Side-chain swaps in a minibinder against ribonuclease VapC

The surface covered on the target, ribonuclease VapC from Actinomycetes, was made of helices and adjoining loops, with leucines and phenylalanines lying among polar and charged residues. The binder was a helical protein of 72 residues. All structures and changes in binding described here were computed, not measured.

Target sequence: MKGPPTALLDTSALIKLDQIDDPLRLPQQSRISALTLAELSVGPLVTRSNHERAIRQARLQFAEFAESSFDALPFDADVARVFGRVSADLRRSGRKITARSFDAMIAATALFHGLPLITANPKDFDGIAELEIITL

Starting binder: MKKKKLSKEEVIERAEAIKELFKKAKSIEELNEVKDQVYELLEQLKENGQIESLIYIAYLFSVAARAFEEIQ

Here is the predicted structure of the unmutated complex.
């Protein structure tokens, strides 16, 4: 088996998989957070053109595939406790982040499950103690 | 008719071929036709229990999403 063993992909990594130069670098076992499913599902309630509708449909089909093919990790009370520590780390590093930030919640999920986080935006996670970051 | 199990190398080769078809598509209708091939590959992988290869389907959905955004 080749590539990293098991990793949590954040939403940016999942959306930007097309930018990987060698598909062999993709992880052998991938996890996502339920928050990523939520992010993929966000979009306008009304599409105004055939082009906008096609974009929305493609994203929803991606979300449906991700839900059926990956066992999304929940954001439960145990992860919420870790989220408090992540938020403190980010505030200490001078970053402005809300308690409802998907990035902080996804980072807490990775930390709670002991998984490295694969991201296209590694700078968003600077200052979070013990978080292993793998750049896409 | 059940399709054969693919090696990892064959999955990657098929995925890259589908990616090239997304690049060549000139309309939303053509993009949807290429997307059907993604679902065909997905079904082939699922029928053969190739769960570790489903990351390549995620890769292709990412390619599709960008193609739909860029086709304008």
């Amino acid at each position: 088996m080749k590539g990293p063993p098991t990793a949590l992909l954040d939403t940016s990594a999942l959306i930007k998989l097309d930018q990987i130069d060698d598909p062999l670098r993709l992880p052998q076992q991938s996890r996502i957070s339920a928050l990523t499913l939520a992010e993929l599902s966000v979009g306008p309630l009304v599409t105004r053109s055939n082009h906008e509708r096609a974009i929305r449909q493609a994203r929803l089909q991606f979300a449906e595939f991700a839900e059926s093919s990956f066992d999304a990790l929940p954001f439960d009370a145990d992860v919420a406790r870790v989220f408090g520590r992540v938020s403190a780390d980010l505030r200490r590093s001078g970053r402005k982040i809300t308690a409802r930030s998907f990035d902080a919640m996804i980072a807490a999920t990775a930390l709670f499950h002991g998984l490295p986080l694969i991201t296209a935006n590694p700078k968003d996670f600077d200052g979070i103690a013990e978080l292993e970051i793998i750049t896409l | 008719m059940k399709k054969k199990k693919l090696s990892k190398e064959e999955v990657i080769e098929r995925a890259e071929a589908i990616k090239e078809l997304f690049k060549k598509a000139k309309s939303i209708e053509e993009l949807n036709e290429v997307k059907d091939q993604v679902y065909e590959l997905l079904e082939q992988l699922k029928e053969n229990g190739q769960i570790e290869s489903l990351i390549y389907i995620a890769y292709l959905f990412s390619v599709a999403a960008r193609a739909f955004e860029e086709i304008q």

Each variant was built on the reference, meaning the best design so far, and compared with it. Swapped residues always belonged to the binder.

The first variant changed isoleucine 57 to proline, tyrosine 59 to alanine and valine 63 to leucine, all in the third helix. The original residues lay against target Phe65, target Leu17, Asp18 and Ile20, and target Asp18, respectively. Predicted binding showed a large loss relative to the starting design. No reliable arrangement of the complex emerged, plausibly because proline disrupted the helix while alanine removed a broad packing surface.

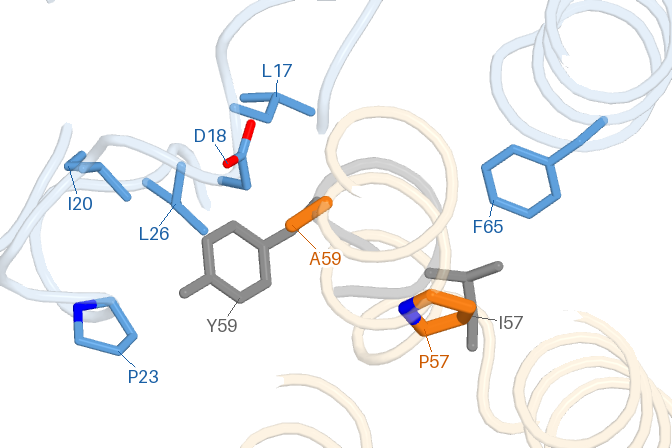
Tyrosine 59 to alanine and isoleucine 57 to proline, with old side chains gray, new ones orange, and target residues including Leu17, Asp18 and Phe65 blue. In every panel, a dashed line is a polar contact in that particular model; a bond that most other predictions lack is treated as absent in the text.

Glutamate 52 to proline came with phenylalanine 61 to isoleucine. The glutamate grazed target Gln28 and Gln29, while the ring rested on target Gln61, Phe62 and Phe65. This binder was predicted to underperform the reference by far. It could not be placed with confidence, and either lost aromatic packing or a distorted helix could have been responsible.

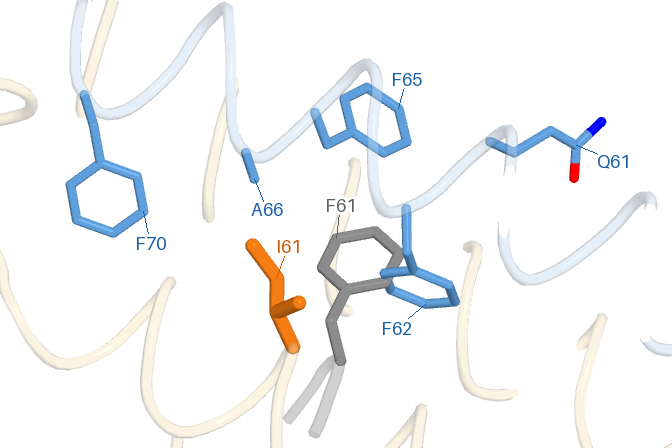
Phenylalanine 61 to isoleucine, beside target Gln61, Phe62 and Phe65.

Leucine 54 to glycine and alanine 58 to phenylalanine altered a light contact with target Phe65 and Ser69 and a closer one with target Phe65 and Phe70. The prediction was a far poorer binder than the reference. The new ring reached target Leu14 and Ala66, but the binder shifted and its Lys35 left target Gln61, suggesting that the ring did not fit the original arrangement.

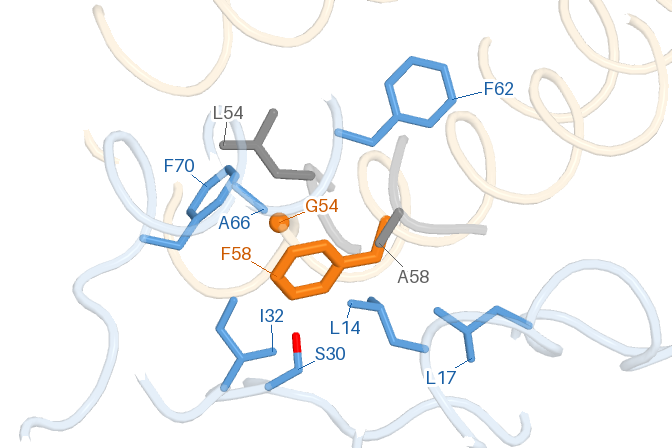
Alanine 58 to phenylalanine and leucine 54 to glycine, among target Leu14, Ala66 and Phe70.

Lysine 19 to serine, at a first-helix position skimming target Asp18, was paired with alanine 58 to leucine, facing target Phe65 and Phe70. Computed binding fell far below the reference. The complex was left uncertain. Both larger residues at binder position 58 had accompanied losses, so room there was probably limited.

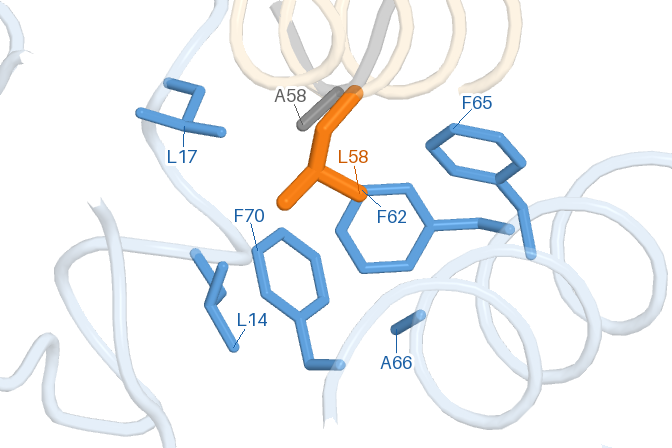
Alanine 58 to leucine, near target Phe62, Phe65 and Phe70.

Next came glutamate 16 to aspartate, isoleucine 55 to valine and serine 62 to alanine. The glutamate brushed target Pro23, and the isoleucine met target Leu26 and Ser30. The serine hydrogen-bonded to the target backbone at Ile15, Leu17 and Asp18, and to that aspartate's side chain. The variant was expected to trail the reference badly. No dependable binding mode appeared, perhaps because alanine lacked the hydroxyl for those bonds.

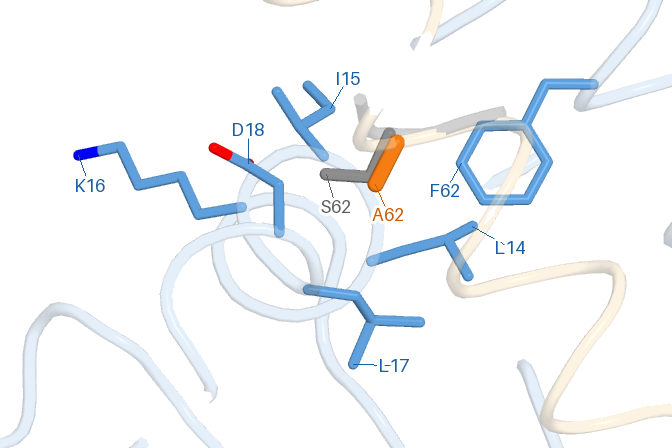
Serine 62 to alanine, beside target Ile15, Leu17 and Asp18.

Tyrosine 39 to glycine, tyrosine 56 to valine and isoleucine 57 to glutamine replaced residues that respectively grazed target Gln61, covered target Pro23 and Leu26, and leaned on target Phe65. This was modelled as a much poorer binder. Its placement was unresolved. Reduced hydrophobic contact and a glycine loosening the second helix were both plausible causes.

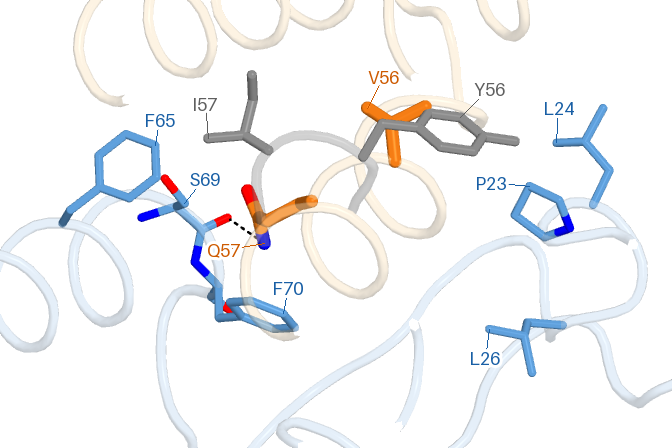
Isoleucine 57 to glutamine and tyrosine 56 to valine, near target Pro23, Leu26 and Phe65.

Isoleucine 12 to asparagine, leucine 54 to valine and valine 63 to phenylalanine followed. The isoleucine sat on target Pro23 and Leu24, the leucine skirted target Phe65 and Ser69, and the valine met target Asp18. The result was a large predicted loss in binding. Binder Val54 reached target Phe70 and binder Phe63 stayed against the aspartate, but the asparagine hardly met target Leu24. The binder's tyrosines also lost contact with target Ile20 and Leu26, suggesting a loosened hydrophobic patch.

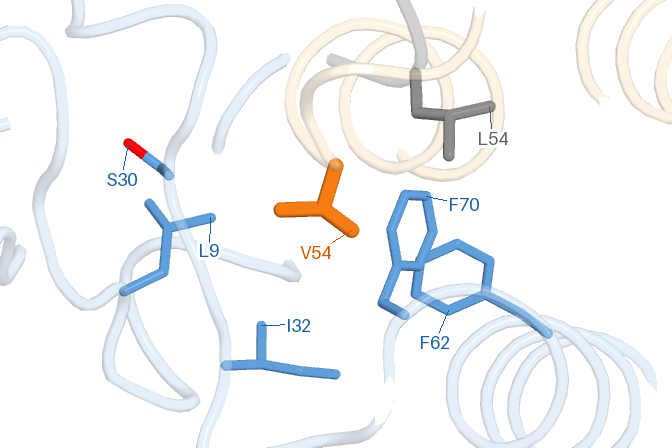
Leucine 54 to valine near target Phe62 and Phe70, with the old binder superimposed on the new pose.

Lysine 46 to arginine and isoleucine 57 to valine changed a second-helix residue just reaching target Ser68 and Ser69 and a residue against target Phe65. The binder bearing them was predicted to outperform the reference. The arginine hydrogen-bonded to both serines, and the valine kept the phenylalanine contact. Binder Ile55 and Tyr59 gained packing on target Pro27 and Leu26, respectively. Arginine's broad hydrogen-bonding tip may have suited the serines, though neither swap was tested alone. Both were carried forward in the new reference.

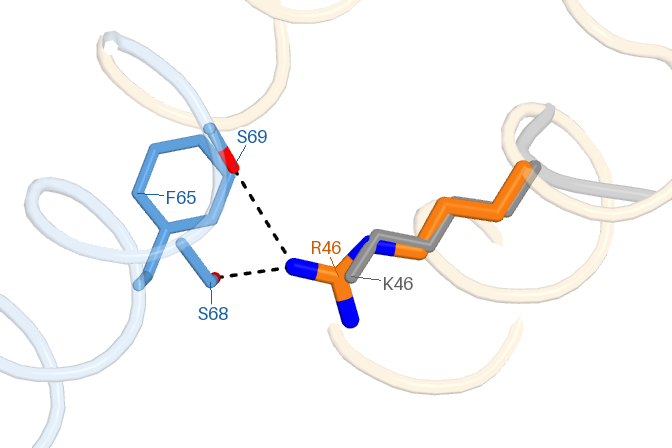
Lysine 46 to arginine, beside target Phe65, Ser68 and Ser69.

Isoleucine 12 to threonine, lysine 35 to serine and serine 62 to leucine involved, in turn, packing near target Pro23, a hydrogen bond to target Gln61, and the bonds around target Asp18. A far poorer binder than the new reference was predicted. No convincing complex formed. Leucine, like alanine earlier, could not replace the hydroxyl at binder position 62, which probably contributed.

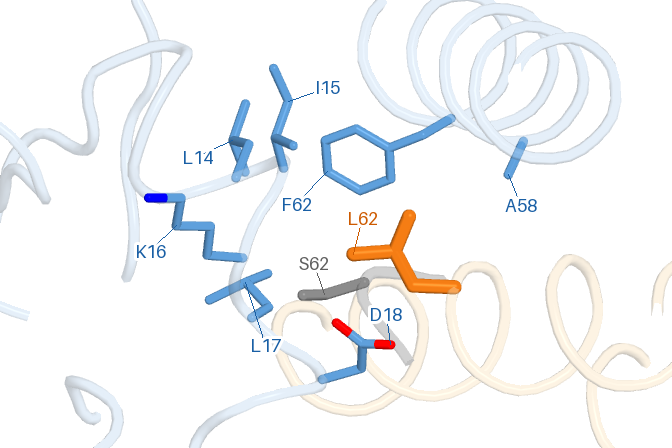
Serine 62 to leucine, among target Ile15, Leu17, Asp18 and Phe62.

Another variant combined lysine 35 to asparagine, glutamate 52 to leucine and isoleucine 55 to lysine. In the reference, the first two hydrogen-bonded to target Gln61 and Gln29, and the third lay on target Leu26 and Pro27. Modelled binding dropped steeply. The binder found no clear position, possibly because a charge now faced a nonpolar patch and polar contacts had been disturbed.

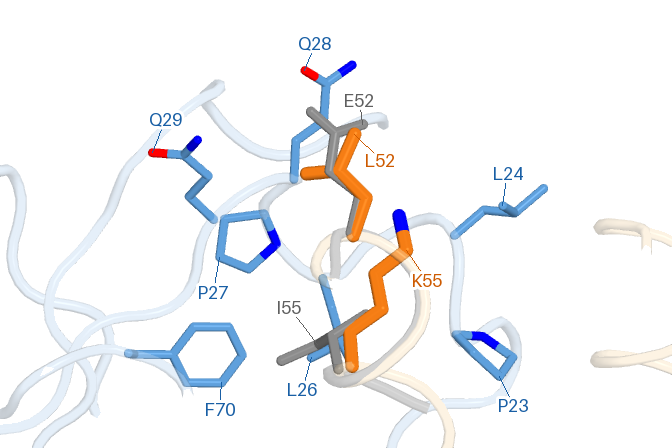
Isoleucine 55 to lysine and glutamate 52 to leucine, near target Leu26, Pro27 and Gln29.

Glutamate 16 to aspartate, tyrosine 59 to tryptophan and arginine 66 to asparagine came together. The glutamate touched target Pro23, the tyrosine covered target Leu17, Asp18, Ile20 and Leu26, and the arginine formed a salt bridge with target Asp18. This binder underperformed the reference in the prediction. Tryptophan hydrogen-bonded to the target backbone at Leu17 and Ile20, but the salt bridge disappeared, the shorter aspartate made only glancing contact, and interactions with target His51 were lost. Those costs may have outweighed anything the larger ring offered.

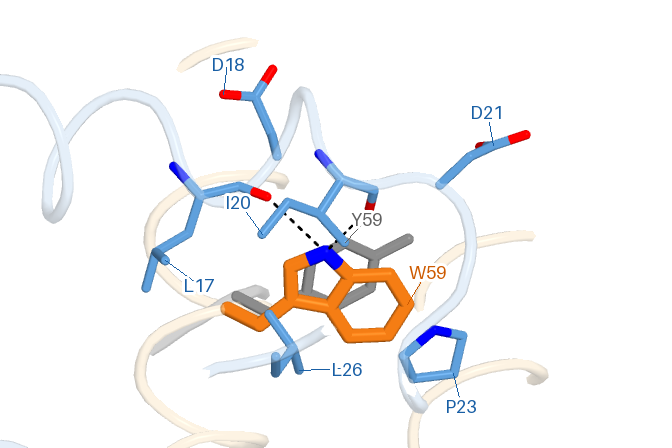
Tyrosine 59 to tryptophan, among target Leu17, Ile20, Pro23 and Leu26.

Glutamate 52 to leucine and glutamate 69 to glutamine altered a hydrogen bond to target Gln29 and a salt bridge to target Arg59. The variant was computed to be a much poorer binder. Leucine still lay against target Gln29, and glutamine hydrogen-bonded to target Arg59. Removing the charges may have mattered, as may lost contacts at target Leu26, Pro27 and His51, but the local changes hardly explained so large a drop.

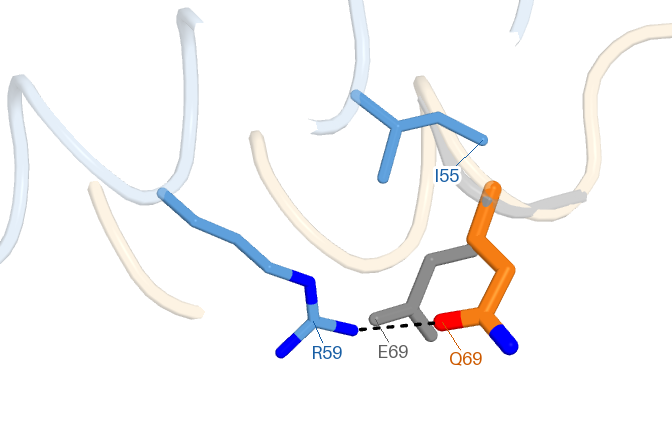
Glutamate 69 to glutamine, beside target Ile55 and Arg59.

Isoleucine 55 to leucine, valine 57 to lysine and phenylalanine 61 to valine changed residues resting on target Leu26 and Pro27, target Phe65, and target Gln61, Phe62 and Phe65, respectively. Predicted binding suffered a large loss. No trustworthy pose resulted. The target's aromatic patch was probably ill served by a new charge and the removal of a ring.

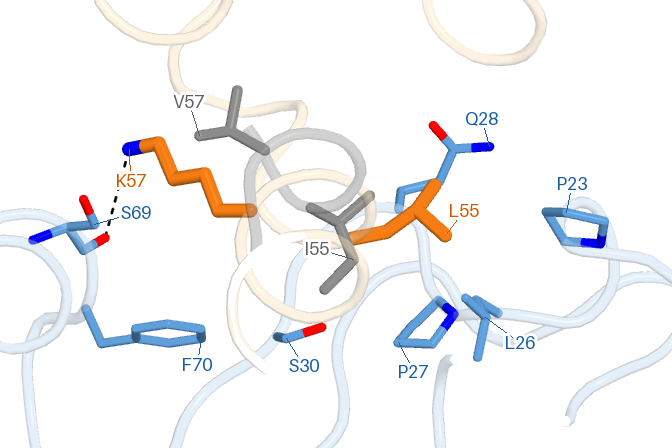
Isoleucine 55 to leucine and valine 57 to lysine, near target Leu26, Pro27 and Phe70.

Phenylalanine 61 to isoleucine, on that same aromatic patch, was combined with phenylalanine 68 to methionine, whose original ring covered target Ala54, Ile55 and Ala58. This binder was predicted to fall far short of the reference. Its position remained doubtful. Every aliphatic replacement at binder position 61 had accompanied a large loss, suggesting a preference for the ring.

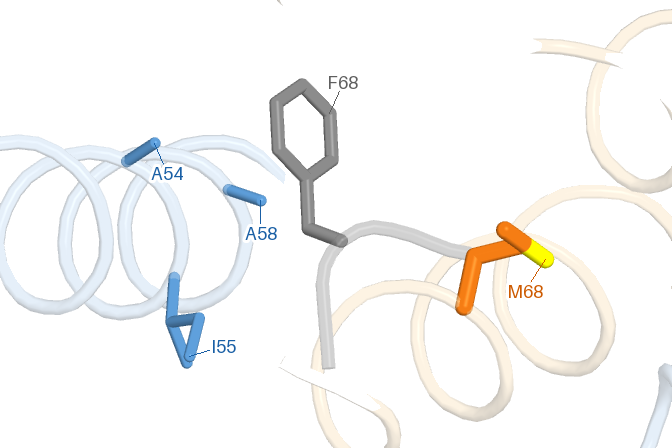
Phenylalanine 68 to methionine near target Ala54, Ile55 and Ala58, with the variant superimposed on the earlier pose.

Lysine 35 to glutamate and tyrosine 56 to glutamate replaced a partner of target Gln61 and a ring that covered target Pro23 and Leu26 while hydrogen-bonding to target Gln28. The expectation was a far weaker binder. It adopted a different pose, with binder Glu35 against target Lys96, Ile97 and Thr98 and binder Glu56 lacking a lasting partner. A carboxylate presumably suited the nonpolar patch poorly.

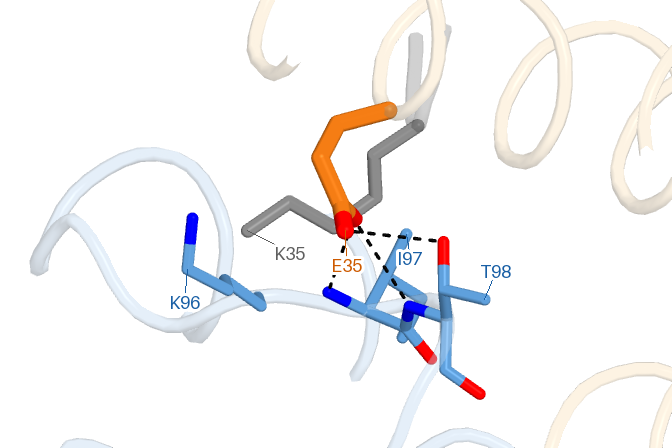
Lysine 35 to glutamate near target Lys96, Ile97 and Thr98, with the old binder superimposed on the new pose.

Isoleucine 12 to phenylalanine, glutamate 52 to asparagine and glutamate 69 to asparagine affected packing near target Pro23, the bond to target Gln29 and the bridge to target Arg59. Computed binding showed a heavy loss against the reference. Without a well-defined complex, crowding by the ring could not be distinguished from lost polar contacts.

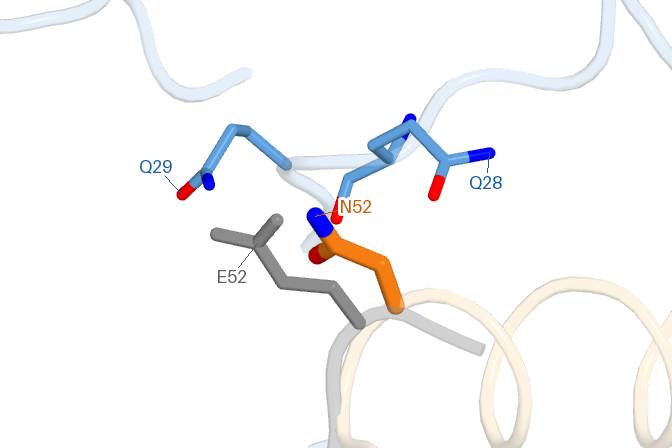
Glutamate 52 to asparagine near target Gln28 and Gln29, with the variant superimposed on the earlier pose.

Tyrosine 39 to threonine, tyrosine 59 to tryptophan and glutamine 72 to asparagine were tried together. The first tyrosine grazed target Gln61, the second covered target Leu17, Asp18, Ile20 and Leu26, and the terminal glutamine had no consistent partner. This binder was predicted to outperform the reference. Threonine hydrogen-bonded to target Gln61, and asparagine brushed target His51. Tryptophan again bonded to the target backbone at Leu17 and Ile20 and lay against target Leu17, Pro23 and Leu26. Its indole, offering both a hydrogen-bond donor and a broad surface, may have helped with binder Arg66 retained, though its share was not isolated. All three swaps entered the reference.

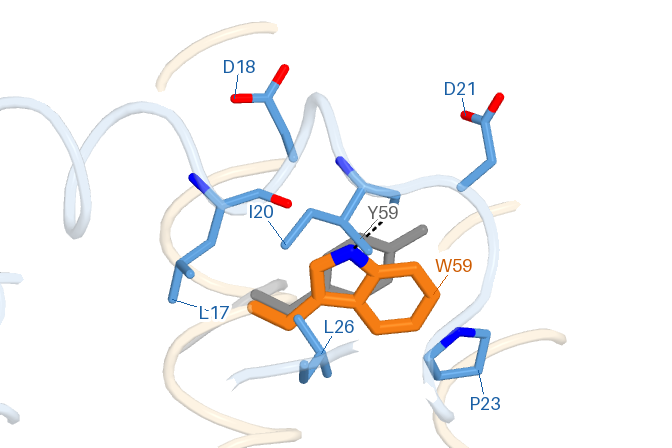
Tyrosine 59 to tryptophan, beside target Leu17, Asp18, Ile20 and Pro23.

Glutamate 52 to asparagine, tryptophan 59 to tyrosine and phenylalanine 68 to tyrosine changed a faint contact with target Gln28, the bonds to target Leu17 and Ile20, and packing on target Ala54, Ile55 and Ala58. A much poorer binder was predicted. It could not be reliably positioned, and giving up the indole's bonds was one possible reason.

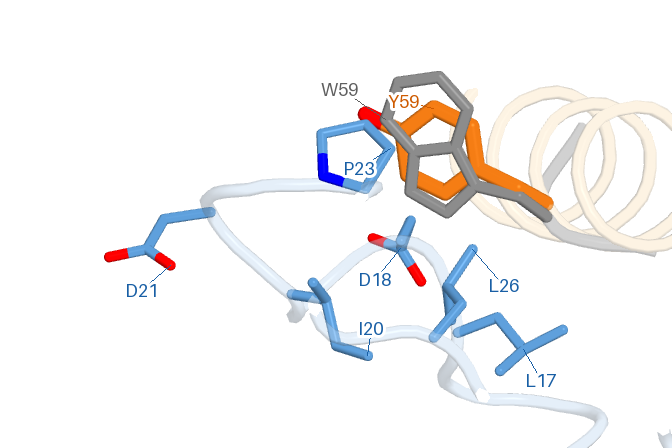
Tryptophan 59 to tyrosine, among target Leu17, Ile20, Pro23 and Leu26.

Phenylalanine 68 to tyrosine, over target Ala54, Ile55 and Ala58, was then paired with isoleucine 71 to valine, at a loop position touching target His51. Predicted binding showed a loss relative to the reference. Tyrosine kept the ring's contacts, while valine traded packing for a backbone hydrogen bond to the histidine. A hydroxyl near nonpolar residues or the smaller side chain may have been costly, but the contacts did not settle it.

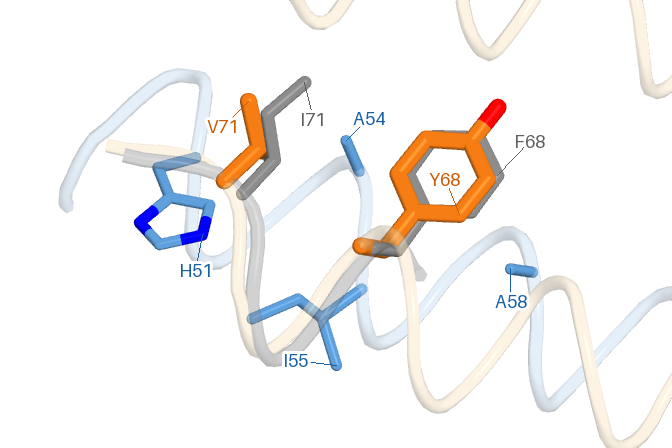
Phenylalanine 68 to tyrosine and isoleucine 71 to valine, near target His51, Ala54, Ile55 and Ala58.

The best design overall carried tyrosine 39 to threonine, lysine 46 to arginine, isoleucine 57 to valine, tyrosine 59 to tryptophan and glutamine 72 to asparagine. It was predicted to bind far better than the start, with a confidently modelled interface.

Final binder: MKKKKLSKEEVIERAEAIKELFKKAKSIEELNEVKDQVTELLEQLRENGQIESLIYVAWLFSVAARAFEEIN

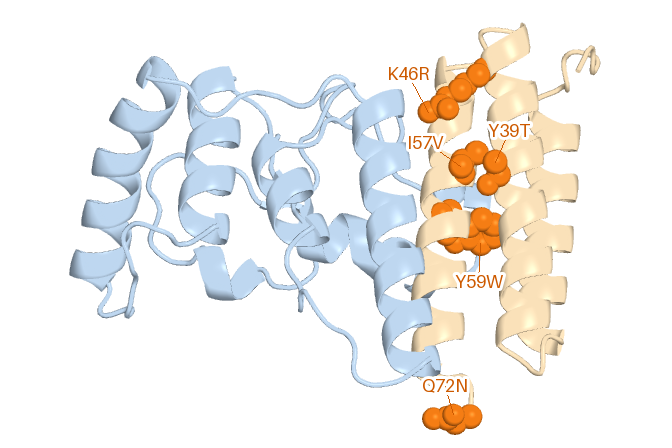
The whole final complex, with the target pale blue, the binder pale orange and side chains differing from the start as orange spheres.

Because swaps always came in groups, the preferences of single positions remained inferences. The predictions favored an intact third helix carrying most of the interface. Against target Phe62, Phe65 and Phe70, they favored an aromatic binder Phe61, a small Ala58 and a nonpolar Val57. Over target Pro23, Leu26 and Pro27, they favored hydrophobic surface from binder Ile12, Ile55, Tyr56 and Trp59. Around target Asp18, the preferred binder groups were the Trp59 indole and the small Ser62 hydroxyl for backbone bonds, with a positive Arg66 for the charge.

At the edges, the predictions favored binder Phe68 and Ile71 along the target helix bearing His51, and hydrogen bonds from binder Lys35 and Thr39 to target Gln61 and from binder Arg46 to target Ser68 and Ser69. They disfavored binders with proline or glycine placed in the helices, bulk at position 58, charges at positions 55 to 57, no ring at 61 or no hydroxyl at 62, and those that gave up the charges at 52, 66 or 69.